Tuning a nanobody against a phage virion structural protein

The most distinctive residue at this site is a loop phenylalanine, with a leucine, an arginine and a histidine nearby. It belongs to a virion structural protein from an unclassified Caudoviricetes phage, and the binder is a 114-residue nanobody. All structures and binding effects here are inferred by computation, and none has been measured.

Target sequence: MLSFDNGVGTEFIALNRLPEYMRTDYESSKFSNAVRDGTIACEYGHPKLTGNAETDYKRATSINCNNGAALVIGIDPVHEKAKLIGFNVYIRPFGPFHDRIHAMIKKGIPMRLGVRGLKNADGILKEIITFDILSD

Starting nanobody: QVQLQESGGGLVQAGGSLRLSCAASGSDFRLLPMGWYRQAPGKQREFVAISWGKQTFYAGSVKGRFTISRDNAKNTVYLQMNSLEPEDTAVYYCNVITRKSSYWGQGTQVTVSA

The predicted pose of the binder on its target:
């Protein structure tokens, strides 16, 4: 669940929700560089898929700014007894859902991050695209 | 550190146009999300438009009438507001998000008379 403090949302994401390269190569990864460059945005909700593989691939690998809800502003490793167990993900609301996110915080409505990524044929997550803000 | 200076607000009759500017300093603004929000008296602040990379998007209430653009050489984002309506009356705020902070301008008043 996202915890908000001073305009920043934080959620812990366990390693088993992330691609293998996050275990060893996070600092040099393309995703880490994109977060540092400020180019990873959260959407409000996961993309709705059509069932057409080419269309869905293009949608899943892009950010629809009309659905923009937050910027991923940081990802920090978390260790337990010197072992990497996951990452704290930090977000800052912005975009068309900025005020909705703040209203939900004020009302105590729970939100969480969903990992958006690319899976191989066996369902194994191989690449991370972004995190999306999910409300149940 | 990012500093924001807004300008271009004022009084205009319904159907008129205004162009808001927001000059940013202290960072390479090409990669930064920059946008406009507005707050009318007694209402919550609402999203207007954002420019981010090569993408732009708008609130439904302003789509087709407002255009956001940016000039990376001047570190400036613009909001061209056409076909203004009294409902567009608000203080307009520029917003830039960086890794370390969310930056807001002081606001510029736009008043649209009937």
């Amino acid at each position: 669940m996202l915890s908000f403090d001073n305009g920043v949302g934080t959620e812990f994401i366990a390693l088993n929700r992330l691609p293998e390269y996050m275990r060893t190569d996070y600092e040099s990864s393309k995703f880490s560089n994109a977060v540092r460059d400020g180019t990873i945005a959260c959407e409000y909700g996961h993309p709705k898929l059509t069932g057409n593989a080419e269309t869905d691939y293009k949608r899943a690998t892009s950010i629809n700014c009309n659905n923009g809800a937050a910027l991923v502003i940081g990802i920090d490793p978390v260790h337990e007894k010197a072992k990497l167990i996951g990452f704290n993900v930090y977000i800052r609301p912005f975009g068309p859902f900025h005020d909705r996110i703040h209203a939900m915080i004020k009302k105590g409505i729970p939100m969480r991050l969903g990992v958006r990524g690319l899976k191989n044929a066996d369902g194994i997550l191989k690449e991370i695209i972004t995190f999306d803000i999910l409300s149940d | 550190q990012v500093q924001l200076q807004e300008s271009g607000g004022g009084l205009v009759q319904a159907g008129g146009s205004l162009r808001l500017s927001c000059a940013a300093s202290g960072s390479d603004f090409r990669l930064l999300p920059m946008g406009w929000y507005r707050q009318a008296p007694g209402k919550q602040r609402e999203f207007v438009a954002i420019s981010w990379g090569k993408q732009t998007f708008y609130a439904g209430s302003v789509k087709g009438r407002f255009t956001i653009s940016r000039d990376n050489a001047k570190n400036t984002v613009y909001l061209q507001m056409n076909s203004l309506e009294p409902e567009d009356t608000a203080v307009y705020y520029c917003n830039v998000i960086t890794r370390k902070s969310s930056y807001w301008g002081q606001g510029t008043q736009v008043t649209v008379s009937a």

Numbering runs sequentially along each chain, with no antibody scheme. At the start, binder I50 and I97 rest against that phenylalanine, target F94, while binder Y37 and W104 lie against target H98. Each mutant is compared with the baseline, meaning the best design so far.

When S101→W is introduced into the starting nanobody, predicted binding declines. This CDR3 serine only grazes target R92, and with tryptophan the complex cannot be modelled reliably. The large ring may not fit, but there are no dependable contacts to confirm that. Serine stays.

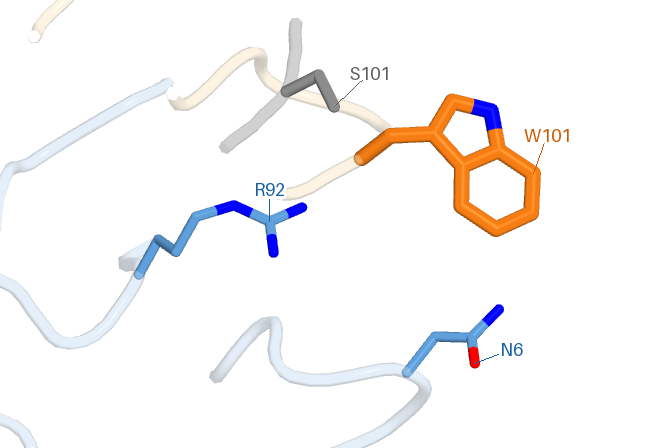
Binder S101→W, with the old side chain in gray, the new one in orange, and target N6 and R92 in blue. Throughout, dashed lines are the polar contacts of just the one model drawn; the description keeps to bonds found in a majority of the models.

G53→A is a predicted gain for binding and enters the baseline. Neither residue makes a lasting target contact from this CDR2 position, but binder L31 now meets target T39, and binder W52 meets target I40. Alanine restricts the backbone more than glycine does, so it may steady the loop beside W52.

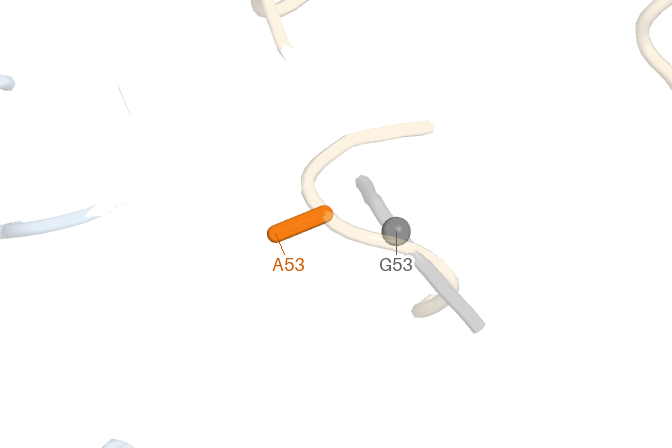
Binder G53→A, with no target residue close enough to be drawn.

If S102→D is introduced, the prediction is that binding will improve. The CDR3 serine only brushes target R92, whereas aspartate forms a hydrogen bond with target H98. Binder I97 also picks up target L71. A carboxylate is a good acceptor for a histidine NH, which plausibly explains the gain. The edit is carried forward.

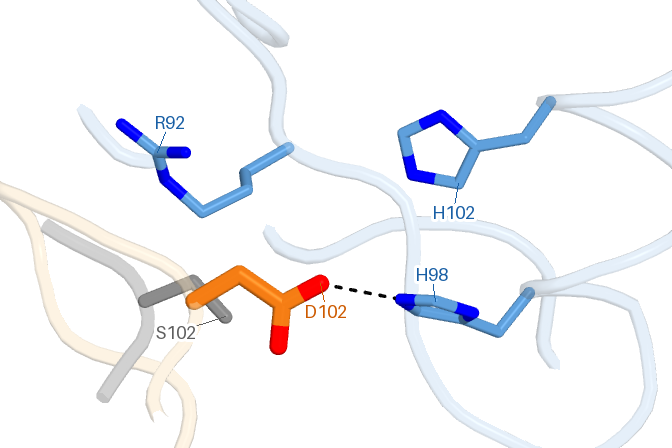
Binder S102→D with target R92, H98 and H102.

When F57→M is made in CDR2, modelled binding holds steady. Methionine keeps the ring's contacts with target C65 and N66 and adds P96. Meanwhile, binder I50 loses target F94, and binder R99 loses its packing and hydrogen bond with target R36. These changes may offset each other, and the baseline keeps phenylalanine.

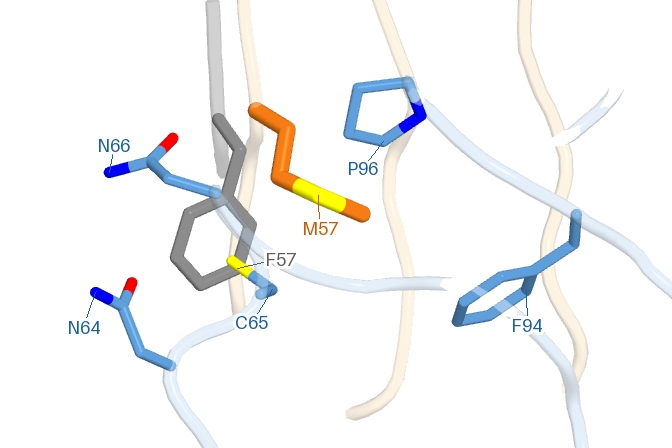
Binder F57→M with target N64, C65, N66, F94 and P96.

S101→G is a large predicted gain and joins the baseline. Glycine, like serine, hardly touches target R92, so the contacts do not explain the result. Glycine takes up the least room and allows backbone angles that other residues disfavor, either of which might help CDR3 settle.

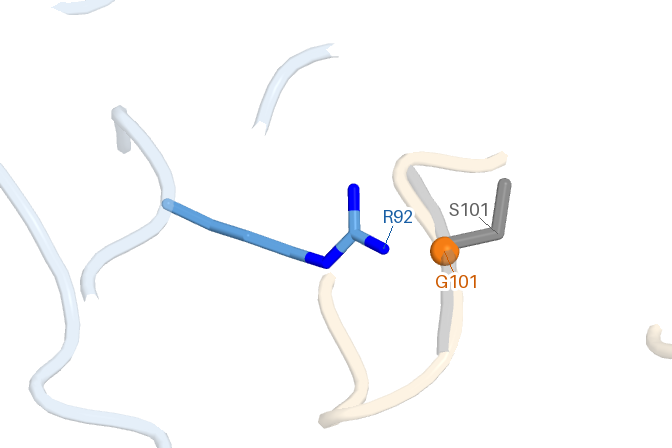
Binder S101→G with target R92.

If K100→Y is introduced, binding is expected to stay about the same. Both residues hydrogen-bond to target R92 through their own backbone, which probably explains why this CDR3 position can trade a positive charge for an aromatic ring. Lysine is retained.

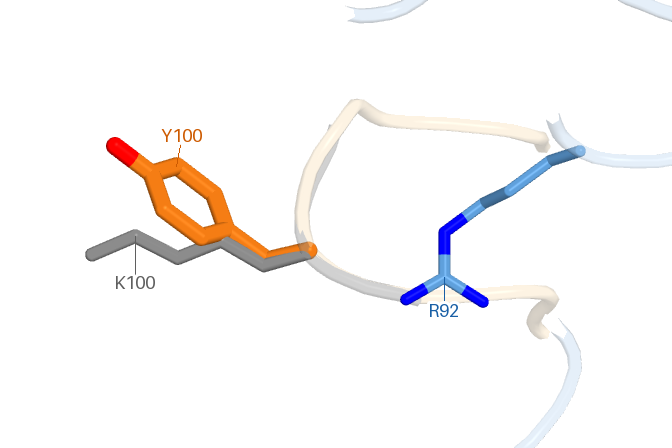
Binder K100→Y with target R92.

When Q55→L goes into the baseline, predicted binding declines sharply, and the edit is dropped. The CDR2 glutamine has no persistent target contact, and the mutant yields no trustworthy bound arrangement. The loop may need a polar residue here, though the contacts leave the cause open.

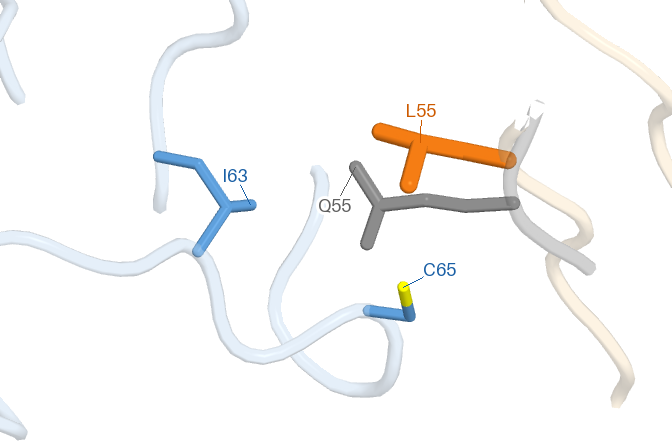
Binder Q55→L with target I63 and C65.

F57→M, now on the baseline carrying G101, is binding-neutral in the prediction. Methionine again adds target P96 to C65 and N66, and binder I50 again loses target F94. This time binder Q55 gains hydrogen bonds to the backbone of target I63 and C65, yet the extra bonds bring no clear benefit. Phenylalanine stays.

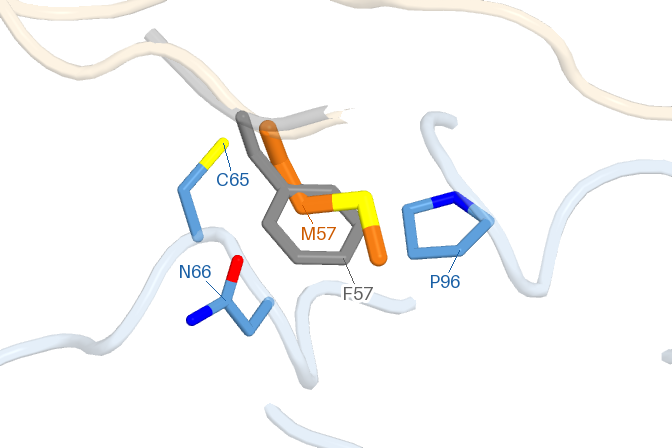
Binder F57→M with target C65, N66 and P96.

If K100→S is introduced, computed binding will remain roughly level. The bond from the binder's backbone to target R92 survives, as it does with tyrosine. Three very different side chains behave alike, suggesting that the main chain does the work here. The baseline is unchanged.

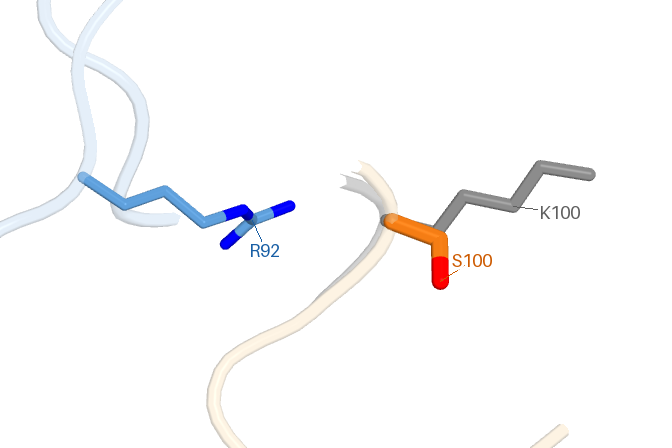
Binder K100→S with target R92.

When I50→Y is introduced into CDR2, predicted binding holds steady. Isoleucine sits against target F94, and tyrosine preserves that contact while extending to G95. There seems to be room for a ring but little reward for it, so isoleucine remains.

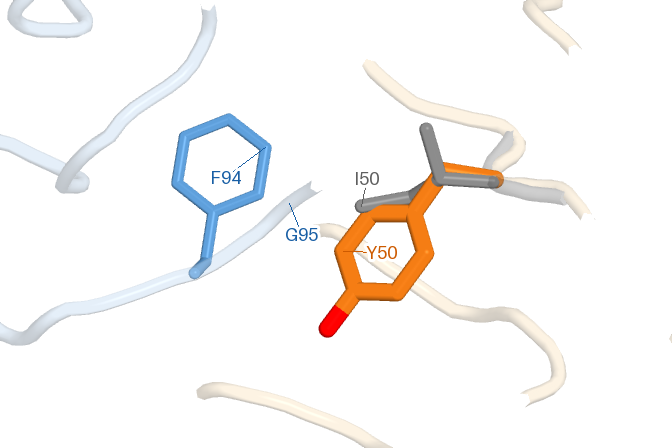
Binder I50→Y with target F94 and G95.

D102→G is a large predicted loss for binding. Aspartate both lies against target H98 and hydrogen-bonds to it, while glycine merely skims target R92. Binder W52 also loses target L71, although binder L31 gains target D37. Together with the earlier gain over serine, this points to the histidine interaction as valuable. Aspartate is kept.

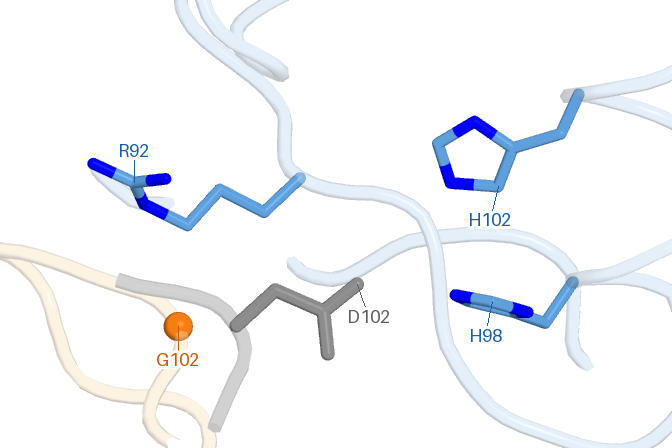
Binder D102→G with target R92, H98 and H102.

If R99→P is made in CDR3, binding is expected to change little. Proline keeps both the contact with target I73 and the bond from the binder's backbone to target R92. Neither requires arginine's charged tip, which may be why such a drastic swap is tolerated. The baseline retains arginine.

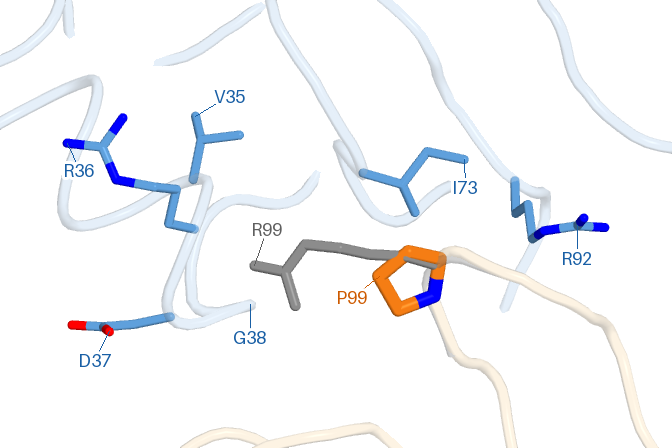
Binder R99→P with target V35, R36, D37, G38, I73 and R92.

When I97→L is introduced, modelled binding falls steeply. Both isomers touch target L71, R92 and F94, and the only contact lost is the packing of binder D102 against target H98. That seems a small change for so large an effect. Isoleucine branches closer to the backbone, and its shape may position CDR3 in a way leucine cannot. The edit is discarded.

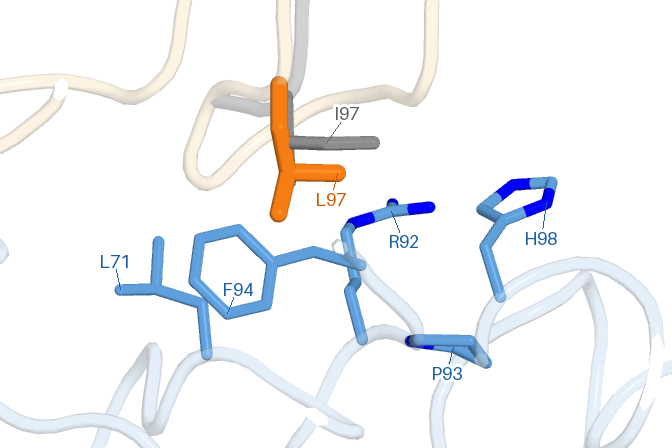
Binder I97→L with target L71, R92, P93, F94 and H98.

G101→L is a heavy loss for predicted binding, so glycine stays. The contact with target R92 remains marginal, but the binder loses contacts elsewhere: L31 with target T39, W52 with target I63, and I97 with target L71. Binder L31 touches target D37 instead. Bulk here may shift the wider interface, consistent with tryptophan also faring poorly.

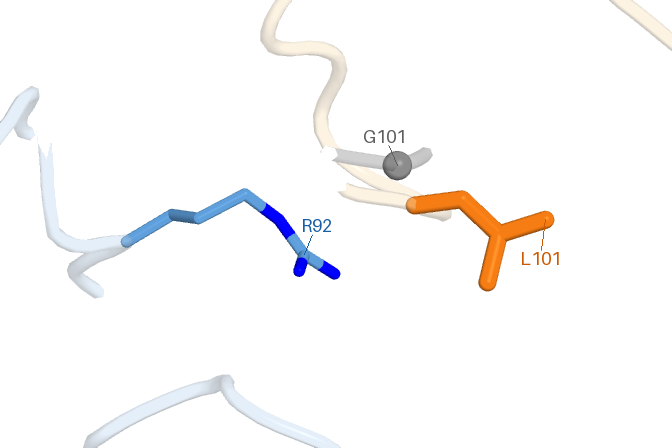
Binder G101→L with target R92.

If P33→A is introduced into CDR1, the prediction is that binding will improve. Proline touches target L71 and F94, whereas alanine keeps only F94. Binder L31 also loses target T39, and binder W52 loses target I63. These losses do not account for a gain, though removing proline's ring may let the backbone relax. The edit is adopted.

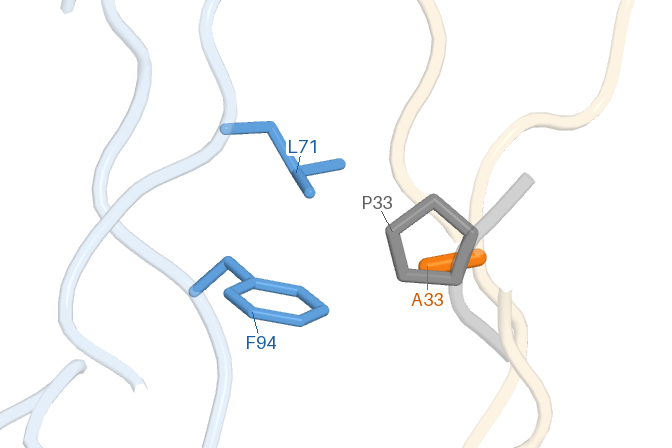
Binder P33→A with target L71 and F94.

The best design overall is P33→A + G53→A + S101→G + S102→D. It is predicted to bind far better than the starting nanobody, and its interface is modelled with confidence.

Final nanobody: QVQLQESGGGLVQAGGSLRLSCAASGSDFRLLAMGWYRQAPGKQREFVAISWAKQTFYAGSVKGRFTISRDNAKNTVYLQMNSLEPEDTAVYYCNVITRKGDYWGQGTQVTVSA

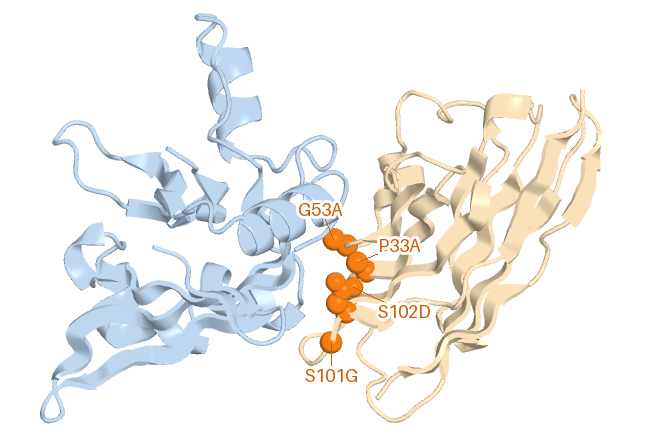
The whole final complex, with the target in pale blue, the binder in pale orange and the side chains that differ from the start as orange spheres.

For this target, the predictions favor a hydrophobic surface fitted around its L71 and F94, supplied by binder L32, A33, I50, W52 and I97. Position 97 prefers isoleucine to leucine, while position 50 also accepts tyrosine. Beside that patch, binder F47 covers target G95 and P96, and either phenylalanine or methionine at binder position 57 covers target C65.

Among polar contacts, they favor aspartate at binder position 102 to bond with target H98, which binder Y37 and W104 also touch. Binder R45 forms a salt bridge with target D99, although no mutant tests it. Target R92 is held by the backbone of binder residues 98 to 100, and the side chains tried at 99 and 100 make little difference.

Within the binder's loops, the predictions favor small residues at particular places: alanine at 33 and 53, and especially glycine at 101. They argue against bulky side chains at 101, leucine at 55 or 97, and giving up the aspartate at 102.